# Nanobody mutants against a Xanthomonadales acyl carrier protein

The target is acyl carrier protein from Xanthomonadales.

Target sequence: MIALQKAKKILSGSLFIPVEMIGDDASLQSIKELDSISFATIATELEDLLGKSIDPVDLISLHTVRDLAELIDRYQ

Starting nanobody, numbered sequentially along the chain: QVQLQESGGGLVQPGGSLRLSCAASGSISSIDLLGWYRQAPGKQREQVATILPFGMLLYADSVKGRFTISRDNAKNTVYLQMNSLKPEDTAVYYCNAATADPSKTITESWGQGTQVTVSS

Predicted complex (target, then binder):
Amino acid sequence: MIALQKAKKILSGSLFIPVEMIGDDASLQSIKELDSISFATIATELEDLLGKSIDPVDLISLHTVRDLAELIDRYQ
Amino acid sequence: QVQLQESGGGLVQPGGSLRLSCAASGSISSIDLLGWYRQAPGKQREQVATILPFGMLLYADSVKGRFTISRDNAKNTVYLQMNSLKPEDTAVYYCNAATADPSKTITESWGQGTQVTVSS
């Protein structure tokens, strides 16, 4: 799934963790590196990838890595 | 559910300042997102400033450096401090709250809006 690979790349770059450490269905809340700064970096990287602004409401539904991939698919 | 009431709008000259307030009441303990959108005549509603999980603040590019969103948890109120106002900031400003429940269902609440008019 190309969107899942893109999601993991964003998380890896934003959280400074290896892509291979990121499970397809991993809980975002279980990632210790996730805080207000890294969440902002993820949002910025998403907007750069998609070439458009993201409705903030879509960000509050992100619970897993797969949810992030599905968001990418919806915006493309 | 969640009720939102905006206040603080009005007429101001370019370069001026206004502070918008949004008081939240009802089922407020589960709110995941609080923020401001605006809609100018003939345009689509756009995001202005939002408080997100982890305390993240998100601003539209057009307002960065001029607008500041803040929250008073004791009063359940969110504020939008608008400085260096421009005619293009003229719009109805809407307060927005959203909740993501465990089933990932998103419930949004909107205020009735407060008019901000910036003209010389």

All structures and binding effects described here are computed, not measured.

## M56N and I106V

With M56N in CDR2 and I106V in CDR3 applied, binding is predicted to be maintained. Met56 packs against the target's Phe39 and Ala40; asparagine keeps Ala40 and exchanges the Phe39 contact for a hydrogen bond to the Ser36 backbone. Val106 still meets the target's Val57 and Ile60 but no longer reaches Ser61. The starting design remains the running best.

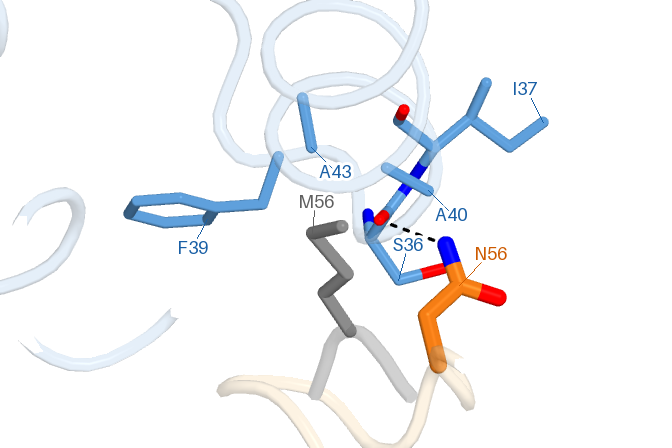
M56N near target Ser36, Phe39 and Ala40, with the old side chain gray, the new one orange and target residues blue. The close-ups each come from a single predicted structure, whose polar contacts are dashed; the description keeps to bonds found in a majority of the models.

## D32R

D32R, in CDR1, is expected to weaken binding, and is not kept. Asp32 rests against the target's Ile60. The arginine mutant cannot be placed with confidence, so whether length or reversed charge is responsible is unclear.

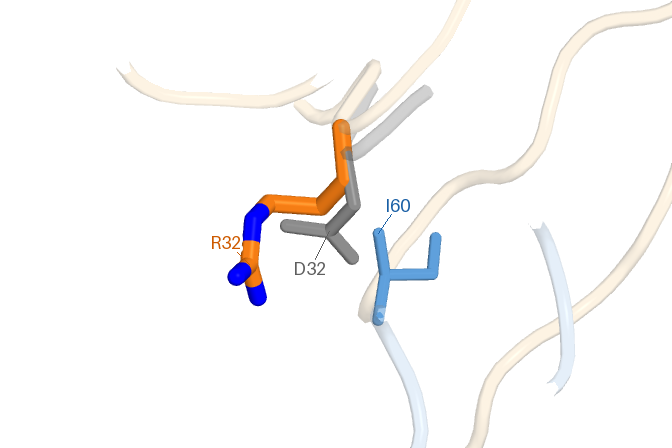
D32R with target Ile60.

## P53K

The predicted affinity of the CDR2 mutant P53K roughly matches that of the running best. Like proline, lysine packs on the target's Phe39 and Ile60, and it adds hydrogen bonds to the backbone of Ile60 and Leu62. The cost of shedding water from its charged tip may offset those bonds. Pro53 stays.

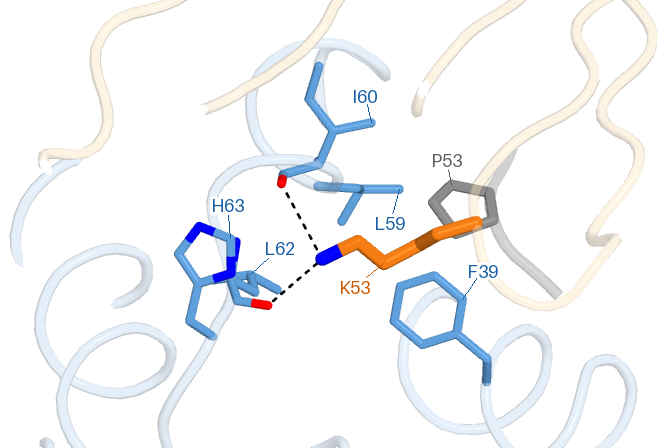
P53K with target Phe39, Ile60 and Leu62.

## L52F

Computed binding strength for L52F, in CDR2, seems level with the running best. Leucine touches only the target's Pro56, whereas the ring also covers Phe39, Leu59 and Ile60. The binder's Asp32, Pro53 and Phe54 each give up a contact, suggesting that the bulk mostly redistributes packing. The change is set aside.

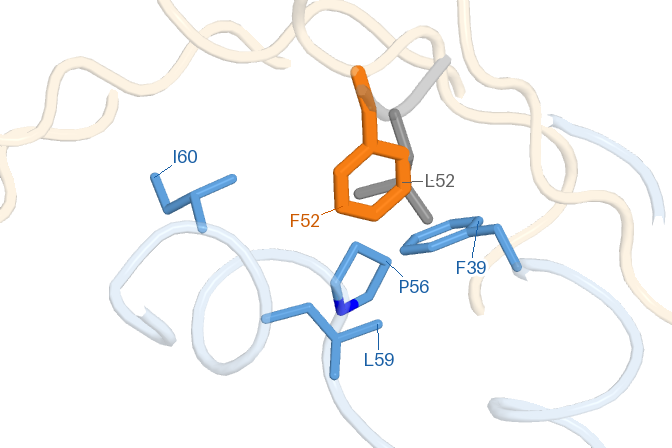
L52F with target Phe39, Pro56, Leu59 and Ile60.

## L33G

With L33G applied in CDR1, modelled binding is essentially unchanged. Leucine lies across the target's Pro56, Val57 and Ile60, while glycine only grazes Ile60. The binder's Phe54 picks up target Leu28 and Gln29, which may compensate. Leu33 appears dispensable but is retained.

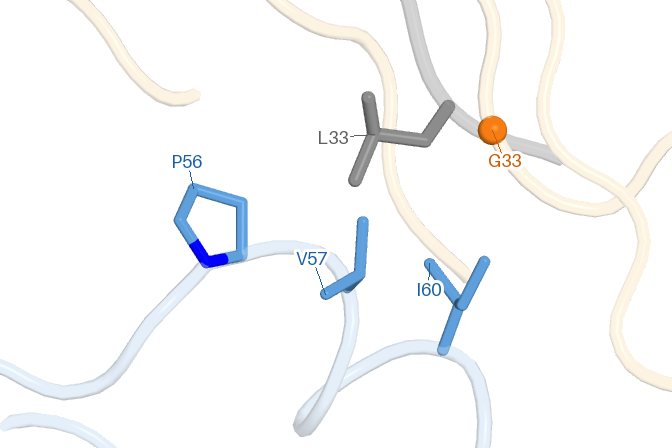
L33G with target Pro56, Val57 and Ile60.

## A100E

A100E, in CDR3, is expected to improve binding. Alanine touches the target's Ile60; glutamate instead lies against Ser61 and His63 and hydrogen-bonds to the histidine. A carboxylate plausibly suits this polar border of the hydrophobic patch. The mutant becomes the running best.

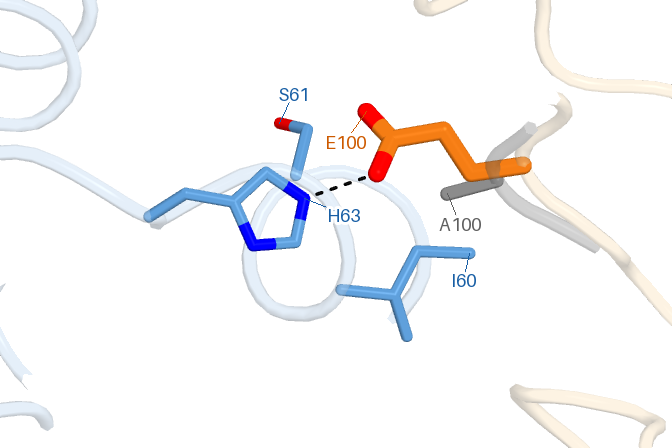
A100E with target Ile60, Ser61 and His63.

## L33F

The predicted affinity of L33F is far below that of the running best, and the change is dropped. No reliable binding arrangement emerges to replace leucine's packing on the target's Pro56, Val57 and Ile60. Since glycine is tolerated here, the likely difficulty is too little room for a ring.

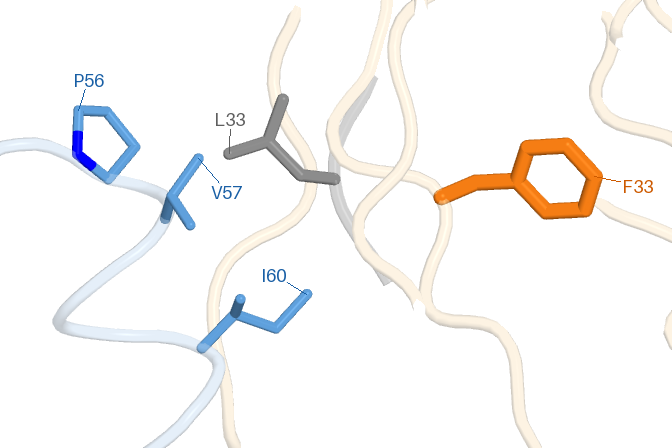
L33F with target Pro56, Val57 and Ile60.

## D32E and F54W

Modelled binding for the mutant combining D32E with the CDR2 change F54W is weaker than for the running best. Glu32 preserves the contact with target Ile60. Phe54 sits against the target's Leu34, Asp35, Ser36 and Phe39, but tryptophan leaves these to pack on and hydrogen-bond with Gln29. That displacement may be the cause, although the changes are not separated. Neither is kept.

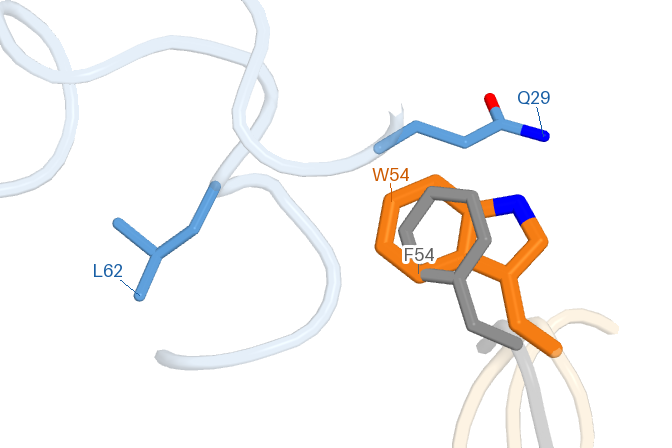
F54W with target Gln29 and Leu62, the old binder laid onto the new pose.

## M56A

With M56A applied, binding is predicted to be much enhanced. Alanine retains methionine's contacts with the target's Phe39 and Ala40 and adds Ser36, while the binder's Leu52 gains Phe39 and Leu59. A methyl group probably lets CDR2 settle closer to this helix than methionine or asparagine allows. The running best now carries A100E and M56A.

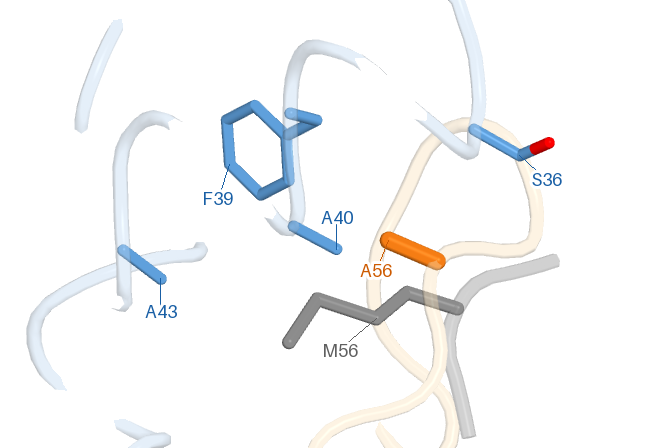
M56A with target Ser36, Phe39 and Ala40.

## D32W and T99V

D32W, together with T99V in CDR3, is expected to weaken binding greatly. Asp32 packs on the target's Ile60 and Thr99 brushes it, but neither replacement holds a stable contact. The binder's Glu100 also loses its packing on target His63. Added hydrophobicity seems of little use without a surface to rest on, and the pair is discarded.

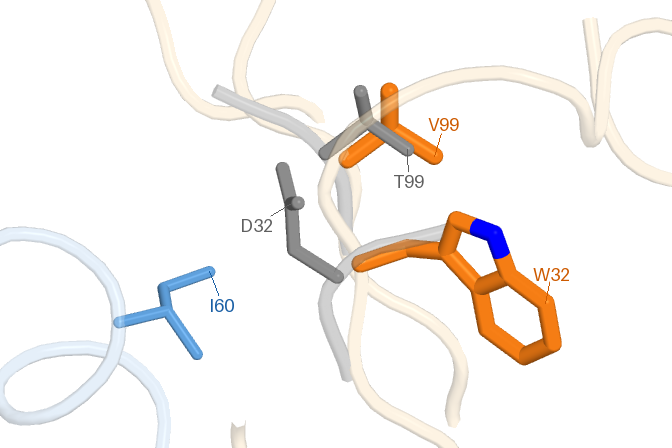
D32W and T99V with target Ile60.

## K104T

The CDR3 mutant K104T is predicted to have lower affinity than the running best. Lysine only skims the target's His63, and threonine makes no lasting contact. So small a difference does not explain the result, though lost attraction to the net-negative target could contribute. Lys104 stays.

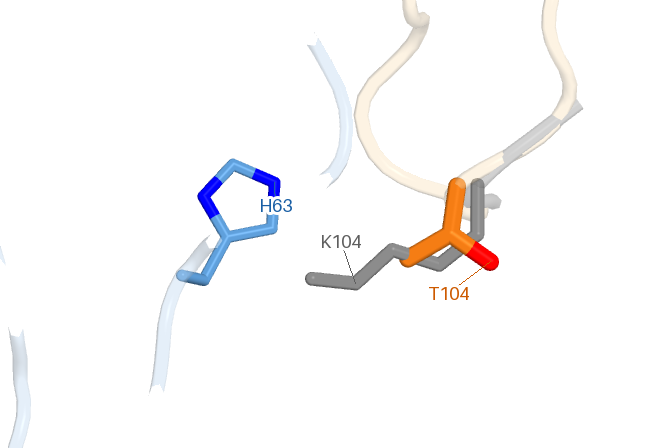
K104T with target His63.

## F54H

Computed binding strength for F54H is far lower than for the running best. Phenylalanine here packs on the target's Gln29, Leu34, Asp35 and Phe39. Histidine keeps all but Gln29, and its backbone hydrogen-bonds to that of Ser36. The smaller, more polar ring is probably a poorer partner for Leu34 and Phe39, and is not adopted.

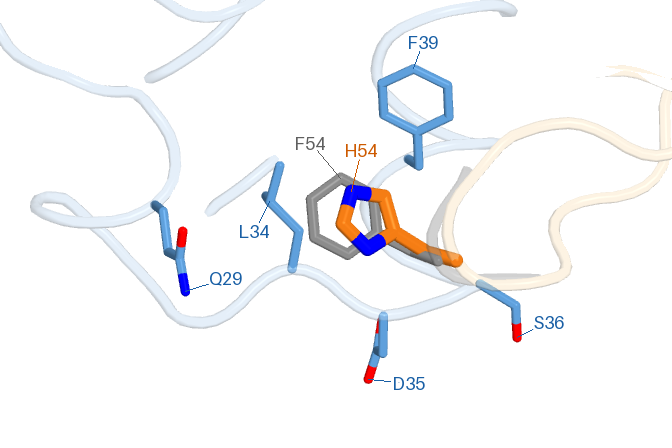
F54H with target Gln29, Leu34, Asp35, Ser36 and Phe39.

## G55A

With G55A applied in CDR2, binding is predicted to be maintained. Glycine and alanine both lie just within reach of the target's Ser36, so the methyl group appears to fit without contributing. The running best is unchanged.

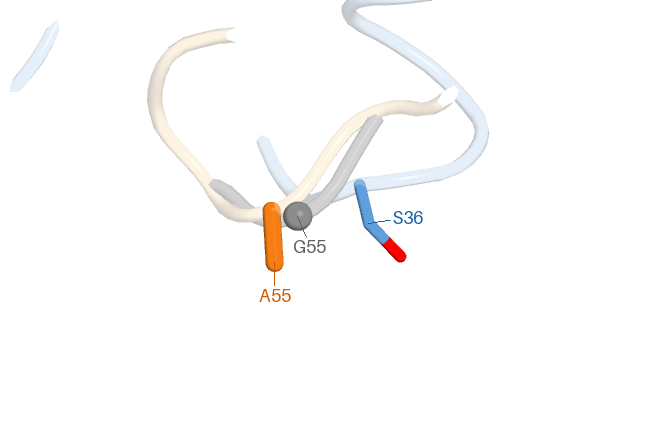
G55A with target Ser36.

## T99D

T99D is expected to leave binding as is. Aspartate, like threonine, has only a glancing contact with the target's Ile60, and a charge at this peripheral position seems to matter little. Thr99 is retained.

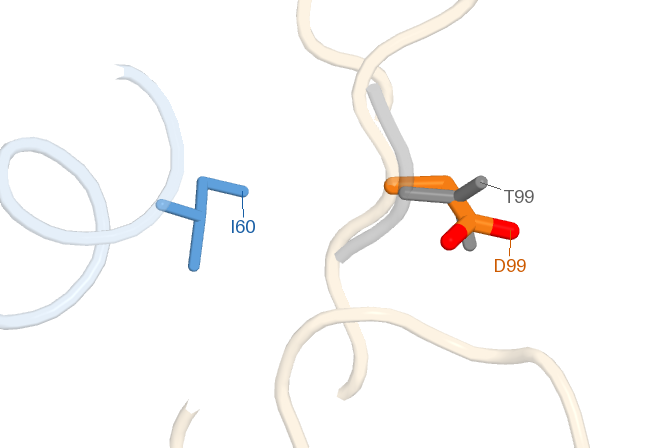
T99D with target Ile60.

## P53F and G55Y

The modelled affinity of the P53F and G55Y mutant is much lower than that of the running best. Phe53 meets the target's Ile60 as proline does, and Tyr55 adds packing on Asp35 and Ser36. Between them, however, Phe54 loses target Leu34, Asp35 and Phe39. One or both new rings may crowd it out of its site. Neither change is carried forward.

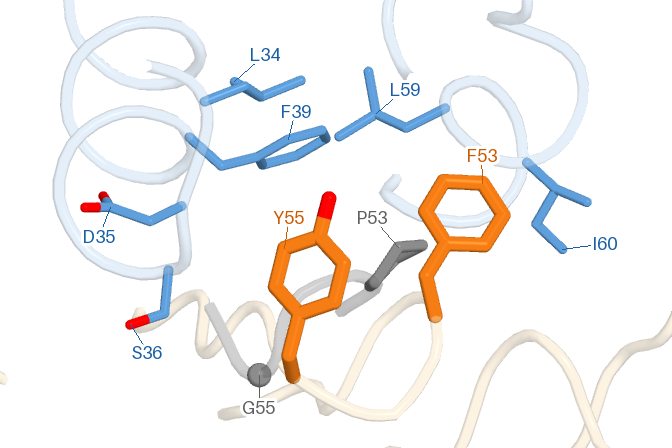
P53F and G55Y with target Leu34, Asp35, Ser36, Phe39 and Ile60.

## L52F and G55E

Predicted binding for L52F combined with G55E is far weaker than for the running best, and both are dropped. Phe52 adds the target's Pro56 and Ile60 to leucine's Phe39 and Leu59, while the binder's Asp32 and Pro53 lose Ile60. Glu55, like glycine, scarcely meets target Ser36 and may be repelled by the neighboring Asp35. L52F alone was neutral, but that was before A100E and M56A, so glutamate cannot be singled out.

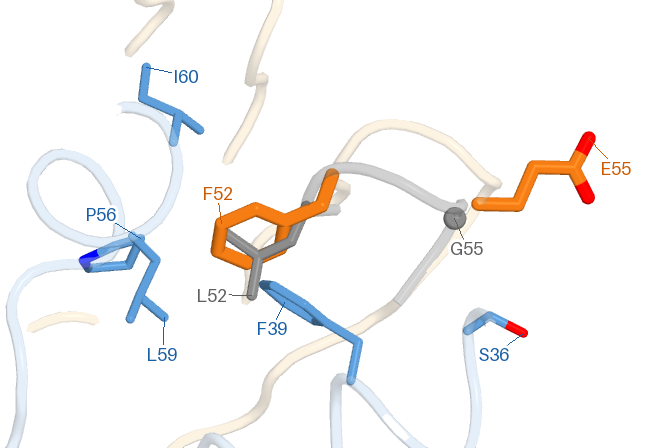
L52F and G55E with target Ser36, Phe39, Pro56, Leu59 and Ile60.

## F54R

With F54R applied, modelled binding is much reduced. Arginine abandons phenylalanine's site for the target's Lys32 and Glu33, hydrogen-bonding to the Glu33 backbone. The binder's Asp32 leaves target Ile60 for a salt bridge with Lys32. As with histidine, polar bonds appear to be a poor substitute for nonpolar packing, and Phe54 stays.

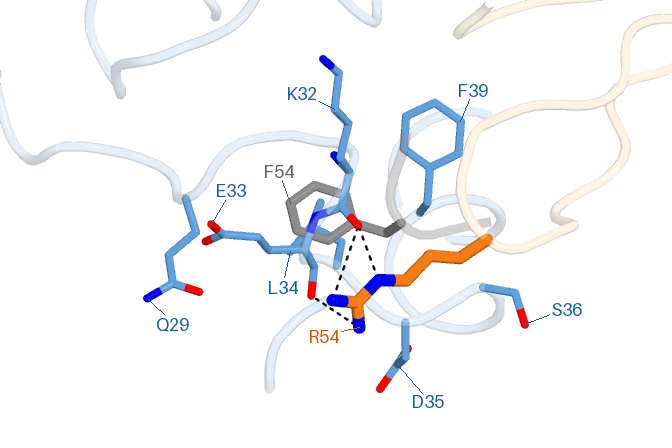
F54R with target Lys32, Glu33, Leu34 and Phe39.

## P53R and E100S

P53R with E100S is expected to weaken binding greatly. Arg53 keeps proline's contact with target Ile60 and hydrogen-bonds to the Leu62 backbone, much as lysine did. Ser100 touches the target's Ile60 and Ser61 but lacks glutamate's bond to His63. That loss is a plausible cause given the earlier A100E result, though arginine may share responsibility. The pair is not kept.

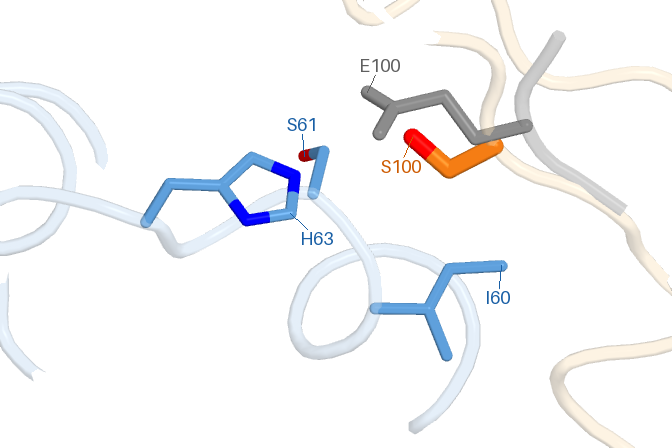
E100S with target Ile60, Ser61 and His63.

## T50S and L52I

The mutant with T50S and L52I, both in CDR2, is predicted to have higher affinity than the running best. Serine preserves threonine's contact with target Pro56. Isoleucine keeps Phe39 but releases Leu59, and the binder's Pro53 regains Phe39. The more compact pair may seat the loop better, but the contacts offer no clear explanation, and neither change can be credited alone. Both are kept.

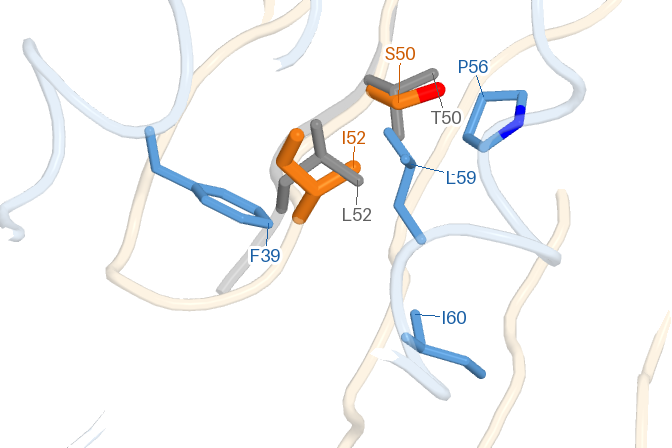
T50S and L52I with target Phe39, Pro56, Leu59 and Ile60.

## Final design

The best design overall carries T50S, L52I, M56A and A100E. It is predicted to bind far more strongly than the starting nanobody, with a confidently modelled interface.

Final sequence: QVQLQESGGGLVQPGGSLRLSCAASGSISSIDLLGWYRQAPGKQREQVASIIPFGALLYADSVKGRFTISRDNAKNTVYLQMNSLKPEDTAVYYCNAATEDPSKTITESWGQGTQVTVSS

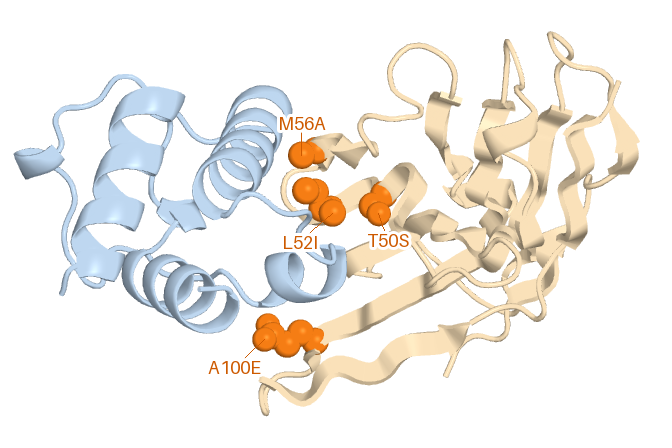
The final complex, with the target pale blue, the binder pale orange and side chains that differ from the start as orange spheres.

## What the target wants from a binder

The predictions favor compact, mostly nonpolar packing over the target's Phe39, Pro56, Val57 and Ile60. CDR2 supplies much of it: Ile52 and Pro53 meet Phe39, Ser50 meets Pro56, and a small residue, Ala56, fits against Ser36, Phe39 and Ala40. Position 54 does best with phenylalanine, lodged among the target's Gln29, Leu34 and Phe39. The binder's Asp32, Leu33 and Ile106 and the framework residue Gln47 complete the cover of Pro56, Val57 and Ile60.

At the border, the predictions favor hydrogen-bonding side chains: Glu100 engages the target's Ser61 and His63, and framework Tyr37 engages its Asp55. Lysine is preferred to threonine at binder position 104, despite little direct contact.

The changes to avoid, on these predictions, are histidine or arginine at binder position 54, phenylalanine at 33 and arginine at 32. Other large residues at 32, and large or acidic ones at 55, are suspect, though seen only in paired changes. Extra contacts seem to bring little when they displace neighboring side chains from the hydrophobic patch.